Engineer: How does a binder grip a surface rich in charged and polar groups, when water already satisfies them? The target is an HMA domain-containing protein from Prolixibacteraceae, and the binder is a nanobody, numbered sequentially along its chain.

Target: MKTSLLLSLFILIAVACNQKDTKTAPEKAVADIELVYHVEGMTCDHCEMSIQKGVNELEGIAEVQANHEDSTTRVVYNPSVTDPGKIMAAIEKRGYRVVK

Starting nanobody: QVQLVESGGGSAQPGGSLRLSCAVSGSLSNLKALGWFRQAPGKQRELVARIYSSSSTKNYADSVKGRFTISRDNGWNTVYLQSNSLKPEDSAVYYCNVKKYNSDNFNNDNYWGQGTQVTVSS

Predicted starting complex, target first:
Amino acid sequence: MKTSLLLSLFILIAVACNQKDTKTAPEKAVADIELVYHVEGMTCDHCEMSIQKGVNELEGIAEVQANHEDSTTRVVYNPSVTDPGKIMAAIEKRGYRVVK
Amino acid sequence: QVQLVESGGGSAQPGGSLRLSCAVSGSLSNLKALGWFRQAPGKQRELVARIYSSSSTKNYADSVKGRFTISRDNGWNTVYLQSNSLKPEDSAVYYCNVKKYNSDNFNNDNYWGQGTQVTVSS
């Protein structure tokens, strides 16, 4: 009887072989979603920090990066806990306008 | 300043179970979430399960819903993943994760353990 202590990646290679790269589904379990808002009124680093602070008060936010140079706020969030409308409201509560 | 040590990995048969544990030490101030991620060779690290500290809301990847259960002790010093009905596609290195809010940059920091291997034979 062969007792195999599998510290090896061998089994993982055999399971993960994607010679066909089947497109049956984007089955990747995506827990968090990335969304980029266009946000007017950011003129400096303090504006960025204010937006980031406001968005991070929401539960379910993985990342937020506000950038006044291109007027964007990138947010990675859990759609089971929060949603784009709540995030927009958090940005607007800090005094900035989200453009659609 | 947060140290994470996973345990409980190993080999299982299809349909079997494993219970993963993560010992969490260090400061838990500004804790946002604790969770489990996994990474198979040649794939990106993916979320398996997460508990949010404020609401205790649990979040699962679709691929593990109904099979895996995340839990924690009262002090957040140990996080568990009960992994039932294991399949060969569950084979991966499982990483414990702590997310903390960083007030210096108003964003979140991630802390990772070294990982524990789970292997489900085919």

Analyst: It has to replace that water with well-placed partners. Every structure and binding effect discussed here is computed, not measured. The starting nanobody is our initial template, the design that edits are made on and compared with, and it has no reliable predicted pose.

Engineer: Does the variant with K32R in CDR1 and S54R in CDR2 outperform it?

Analyst: Yes, it is predicted to, and it becomes the template. A defined complex appears. The binder's Arg32 hydrogen-bonds to the backbone of target Asn56, while Arg54 bonds to the backbone of target Glu57 and, through its own backbone, to Glu59. Arginine's long reach and multiple donors plausibly suit exposed carbonyls, though the edits share the credit.

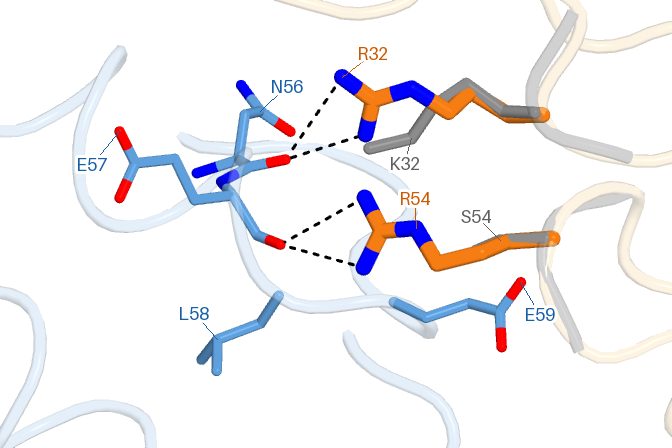
S54R and K32R near target Asn56, Glu57, Leu58 and Glu59, with old side chains gray, new ones orange and target residues blue. The close-ups each come from a single predicted structure, whose polar contacts are dashed; the text follows the consensus of the predictions, so the two can differ.

Engineer: Do R50H in CDR2 and Y101T in CDR3 make it a weaker binder?

Analyst: Yes, weaker in the prediction, with no dependable pose. In the template, Arg50 forms a salt bridge with target Asp32, and Tyr101 rests against target Asn56. Histidine is shorter and mostly neutral, and threonine lacks the ring, so either contact could be lost.

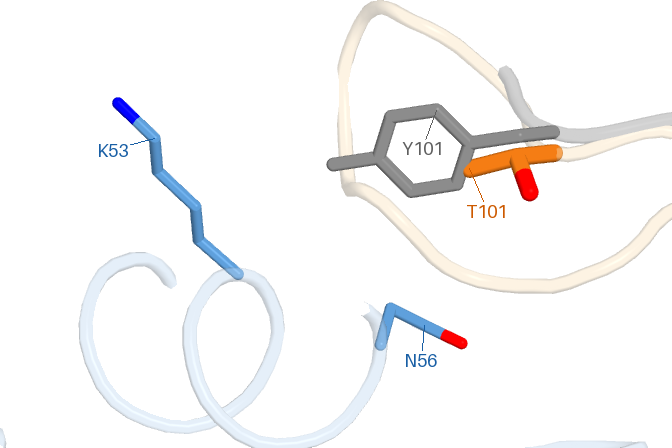
Y101T overlaid on the template pose, near target Lys53 and Asn56.

Engineer: With R32E and, in CDR2, N59Q, would you call the result stronger or weaker?

Analyst: Weaker, as modelled, and its placement is uncertain. Glutamate cannot donate the hydrogen bond that Arg32 gives the target's Asn56 backbone. Glutamine keeps the amide of the binder's Asn59, but its extra length may overshoot target Asn78.

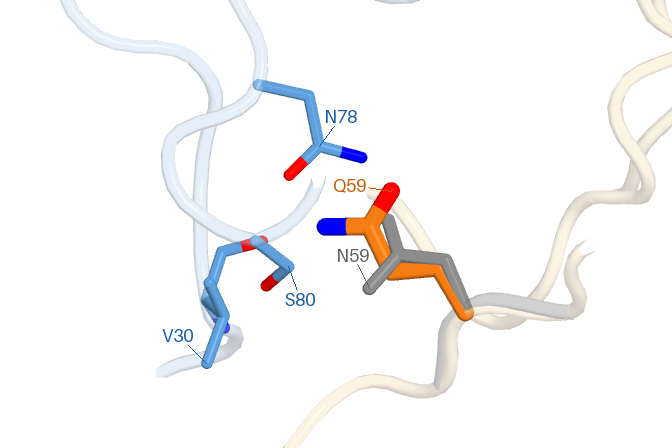
N59Q overlaid on the template pose, near target Val30, Asn78 and Ser80.

Engineer: Would a variant with S53D in CDR2, plus Y101F and F106I in CDR3, be a stronger or weaker candidate?

Analyst: Weaker, the prediction suggests, with no settled pose. The binder's Ser53 grazes target Glu59, so aspartate could bring like charges together. Tyr101 loses its hydroxyl, and isoleucine reshapes the spot where Phe106 lies against target Met49, Gln52 and Lys53. Any of these might be responsible.

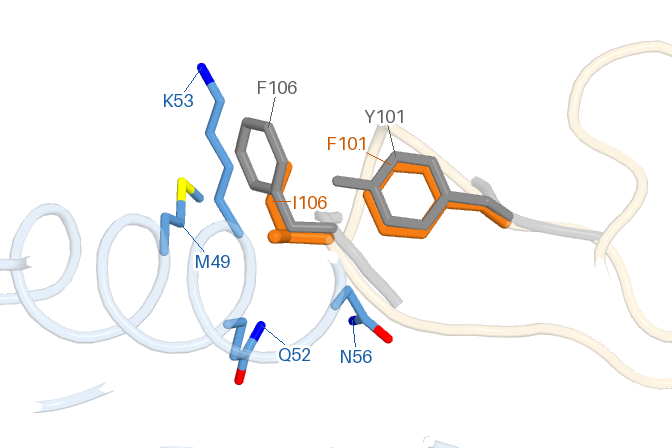
F106I and Y101F overlaid on the template pose, near target Met49, Gln52, Lys53 and Asn56.

Engineer: Do Y101R, N107T and N108K, all in CDR3, tighten or loosen the modelled complex?

Analyst: They loosen it greatly, leaving no trustworthy pose. Besides replacing the Tyr101 ring, they remove useful amides. The binder's Asn107 bonds to the backbone of target Val64, and Asn108 bonds to target Asn56 and the backbones of Ile61 and Ala62. Asparagine both donates and accepts hydrogen bonds, which lysine cannot imitate.

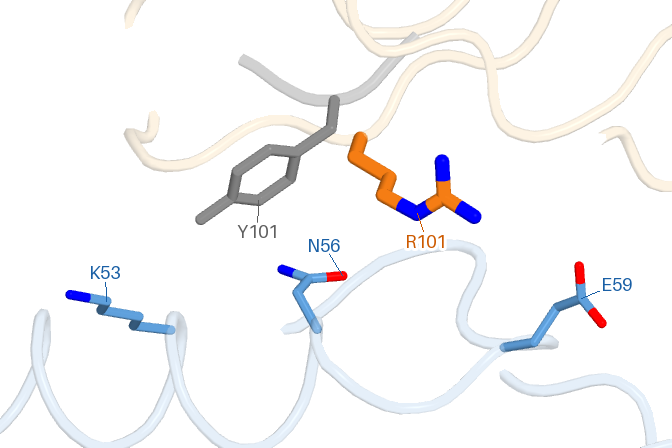
Y101R overlaid on the template pose, near target Lys53, Asn56 and Glu59.

Engineer: Does the variant with S55D in CDR2 and Y101H outperform the template?

Analyst: No, it is predicted to underperform by a wide margin, without a clear pose. The binder's Ser55 holds target Glu59 through both backbone and hydroxyl. Aspartate replaces that hydroxyl donor with a charge likely to repel, while histidine offers target Asn56 a smaller ring.

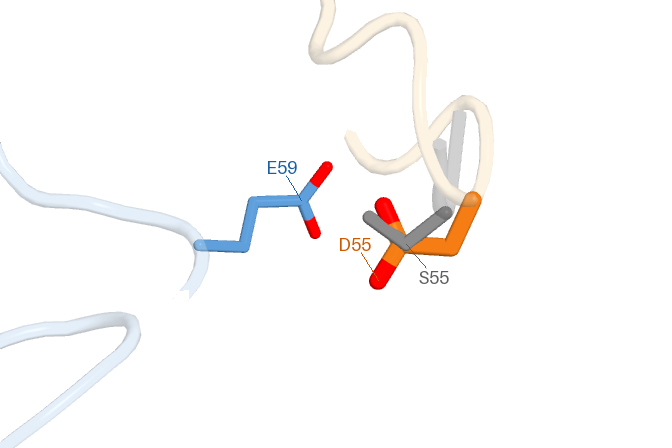
S55D overlaid on the template pose, near target Glu59.

Engineer: Do R50N and S55N weaken binding?

Analyst: Yes, the computed binding is much weaker and the pose unresolved. Neutral Asn50 cannot keep the salt bridge to target Asp32. Asn55 adds no negative charge, so if it contributes to the loss, I would suspect size or geometry beside target Glu59.

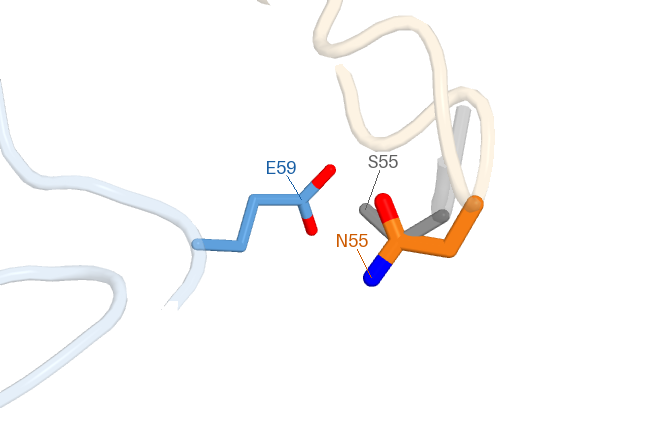
S55N overlaid on the template pose, near target Glu59.

Engineer: If Y101D and F106R are made, is the binder stronger or weaker?

Analyst: Far weaker, by prediction, with no convincing placement. Both aromatic rings lying on the target's helix become charged groups. These are costly to strip of water, and the binder's Arg106 might also repel target Lys53.

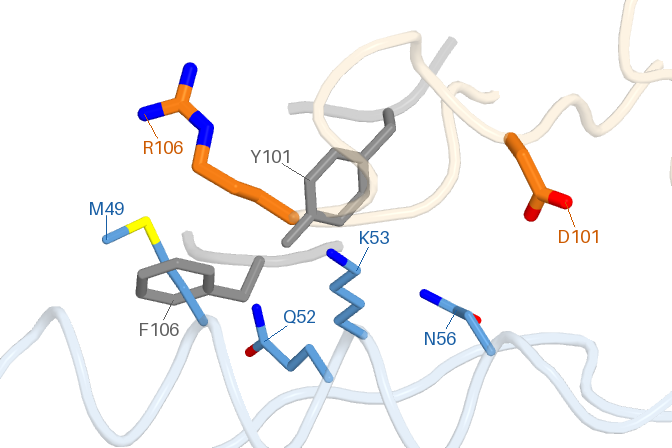
F106R and Y101D near target Met49, Gln52, Lys53 and Asn56.

Engineer: Would N110H, in CDR3, give a stronger or weaker candidate?

Analyst: A much weaker one, it seems from the model, and the pose becomes unreliable. The binder's Asn110 has no consistent contact with the target, so the contacts don't explain this.

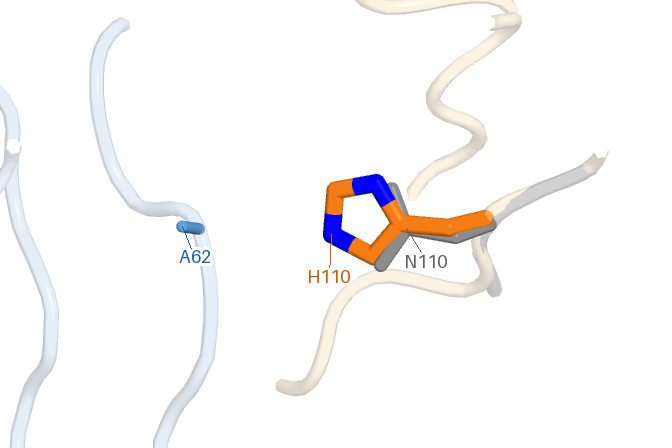
N110H overlaid on the template pose, near target Ala62.

Engineer: Do R32I, R54K and S55V tighten or loosen the predicted complex?

Analyst: They loosen it sharply, and no firm pose remains. The side chains of Ile32 and Val55 cannot hydrogen-bond to target Asn56 and Glu59. Lys54 keeps its charge but lacks the guanidinium that reaches the target's Glu57 backbone. The separate costs are unknown.

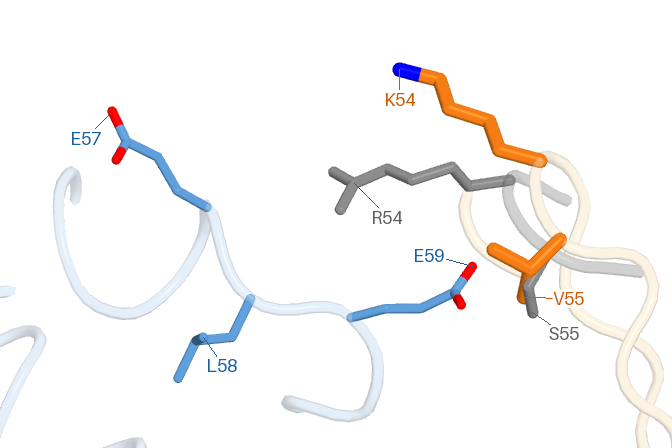
R54K and S55V overlaid on the template pose, near target Glu57, Leu58 and Glu59.

Engineer: Does the variant with N105Q and F106W, both in CDR3, outperform the template?

Analyst: No, it is expected to underperform, and its pose is doubtful. The binder's residues 105 and 106 use their backbones to bond to target Gln52 and Asn56, respectively. Larger side chains could keep those atoms from approaching the helix.

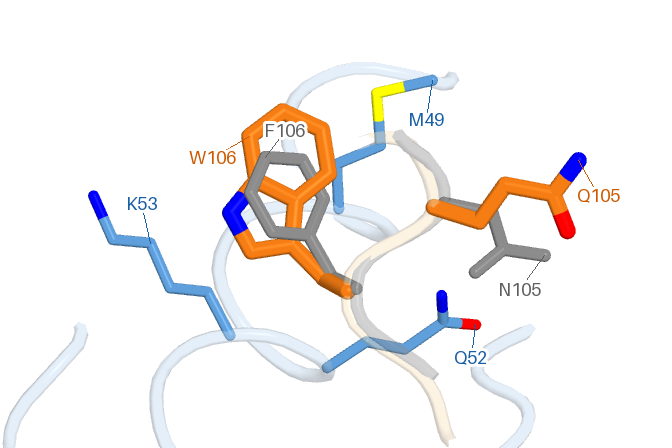
F106W and N105Q overlaid on the template pose, near target Met49, Gln52 and Lys53.

Engineer: Do Y52F and S55R, both in CDR2, make it a weaker binder?

Analyst: Yes, far weaker as computed, with no credible pose. The binder's Tyr52 sits against target Glu59, Gly60, Asn78 and Val81, and hydrogen-bonds to Asn78. Phenylalanine keeps the ring but loses the hydroxyl. Arg55 complements target Glu59 in charge, yet may be too long to stand in for serine.

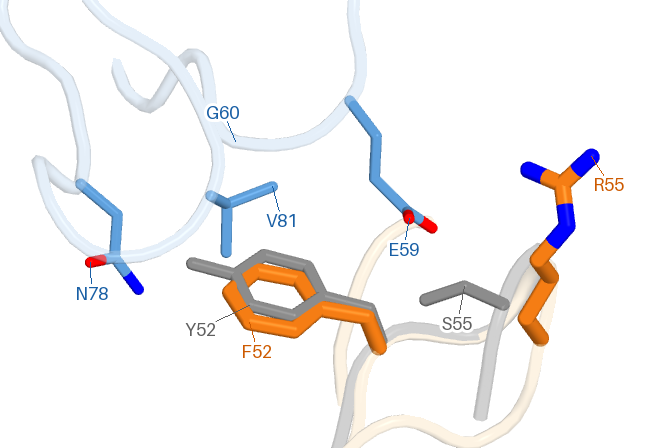
Y52F and S55R overlaid on the template pose, near target Glu59, Gly60, Asn78 and Val81.

Engineer: With S53T, would you call the result stronger or weaker?

Analyst: Stronger, in the prediction, so it becomes the template. The pose shifts, but the binder's Thr53 only brushes target Glu59, as serine does. Its branched side chain might steady CDR2, though no direct contact accounts for the gain.

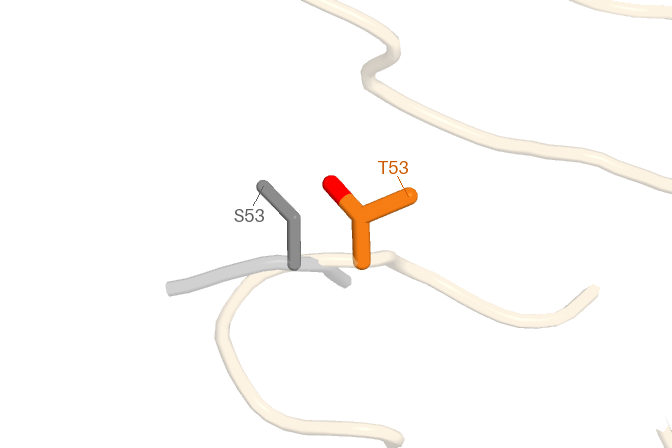
S53T on the binder, with no target residue close enough to be drawn.

Engineer: Would K99I, F106G and N110H together, all in CDR3, give a stronger or weaker candidate?

Analyst: Stronger, the model suggests, and all three are carried forward. The pose moves again. The binder's Ile99 keeps lysine's packing against target Ala62 without the charge. Gly106 gives up the ring's contacts with target Met49, Gln52 and Lys53 but retains the backbone bond to Asn56. His110 gains a hydrogen bond to the target's Ala62 backbone. Since N110H alone does badly on the earlier template, its effect probably depends on its surroundings.

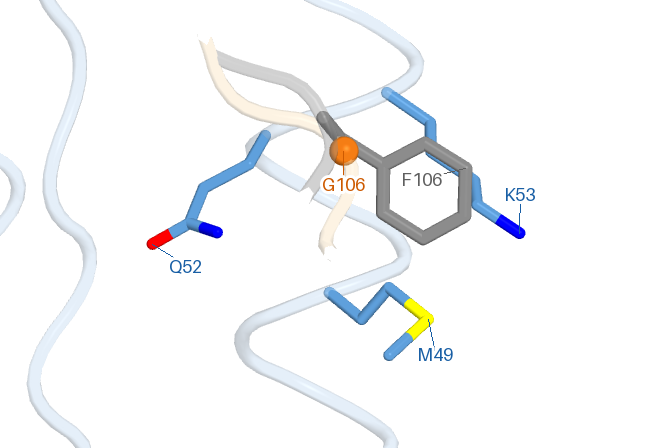
F106G near target Met49, Gln52 and Lys53.

Engineer: Do S103E and N107G, also in CDR3, tighten or loosen the modelled complex?

Analyst: They tighten it, giving a new template. The binder's residue 103 only skims target Lys53 before and after, so no salt bridge is evident. Asn107 already lacks its earlier bond to target Val64 and, like the glycine replacing it, makes only glancing contact with Gln52, Asn56 and Val64. The gain appears elsewhere, as the binder's framework Tyr60 pairs backbone to backbone with target Lys28. A more flexible loop might allow that settling.

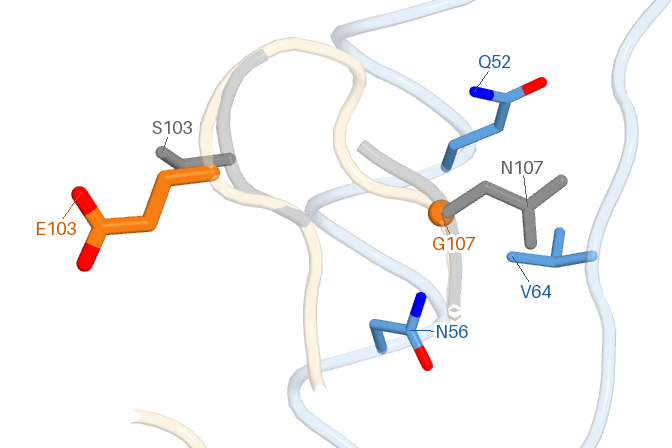
N107G and S103E near target Gln52, Asn56 and Val64, with the previous binder overlaid on the new pose.

Engineer: Does the variant with Y101S, N105H and G106L outperform that template?

Analyst: No, it is predicted to underperform, so the template stays. In a shifted pose, the binder's residues 105 and 106 keep their backbone bonds, and Leu106 adds packing against target Met49 and Lys53. Binder Arg32 gains a bond to the target's Leu58 backbone, and the Gly107 backbone bonds to target Asn56. But Ser101 scarcely reaches Asn56, and losing tyrosine's packing may outweigh those additions.

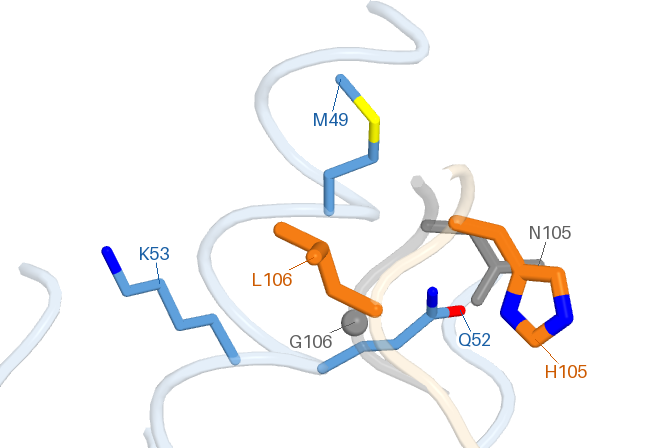
G106L and N105H near target Met49, Gln52 and Lys53, with the previous binder overlaid on the new pose.

Engineer: Which design is best overall?

Analyst: The one carrying K32R, S53T, S54R, K99I, S103E, F106G, N107G and N110H. It is predicted to bind far better than the start, with a confidently modelled interface.

Final nanobody: QVQLVESGGGSAQPGGSLRLSCAVSGSLSNLRALGWFRQAPGKQRELVARIYTRSSTKNYADSVKGRFTISRDNGWNTVYLQSNSLKPEDSAVYYCNVIKYNEDNGGNDHYWGQGTQVTVSS

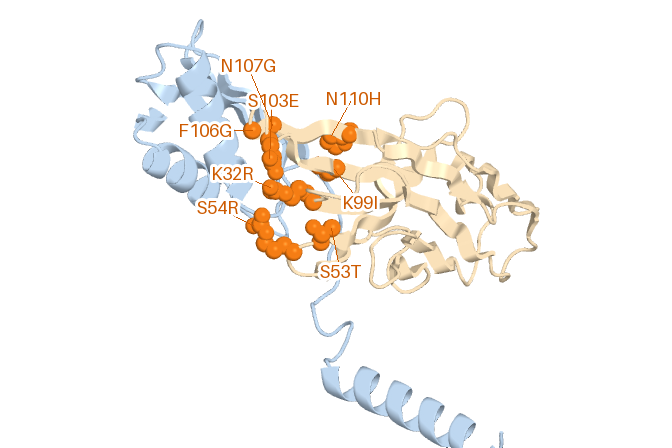
The final complex, with the target pale blue, the binder pale orange and side chains that differ from the start as orange spheres.

Engineer: What does this target want from a binder?

Analyst: The predictions favor hydrogen bonds to its exposed backbone. Binder Arg32 and Arg54 reach target Asn56 and Glu57, while Asn108 and His110 address the stretch around target Ala62, where Ile99 packs. In CDR2, they favor positive Arg50 opposite target Asp32, small hydroxyl-bearing Ser55 at target Glu59, and Tyr52 and Asn59 bonding to target Asn78. Framework Leu47, Tyr60 and Lys65 support the target loop from Glu27 to Val30.

Against the target's helix, they favor tyrosine at binder position 101 and backbone bonds from 105 and 106, with glycine sufficient at 106. They disfavor replacing Tyr101 or Ser55, removing the arginines, or putting acids beside target Glu59, although those edits always come with others, so individual blame is uncertain. Extra contacts alone do not guarantee better predicted binding.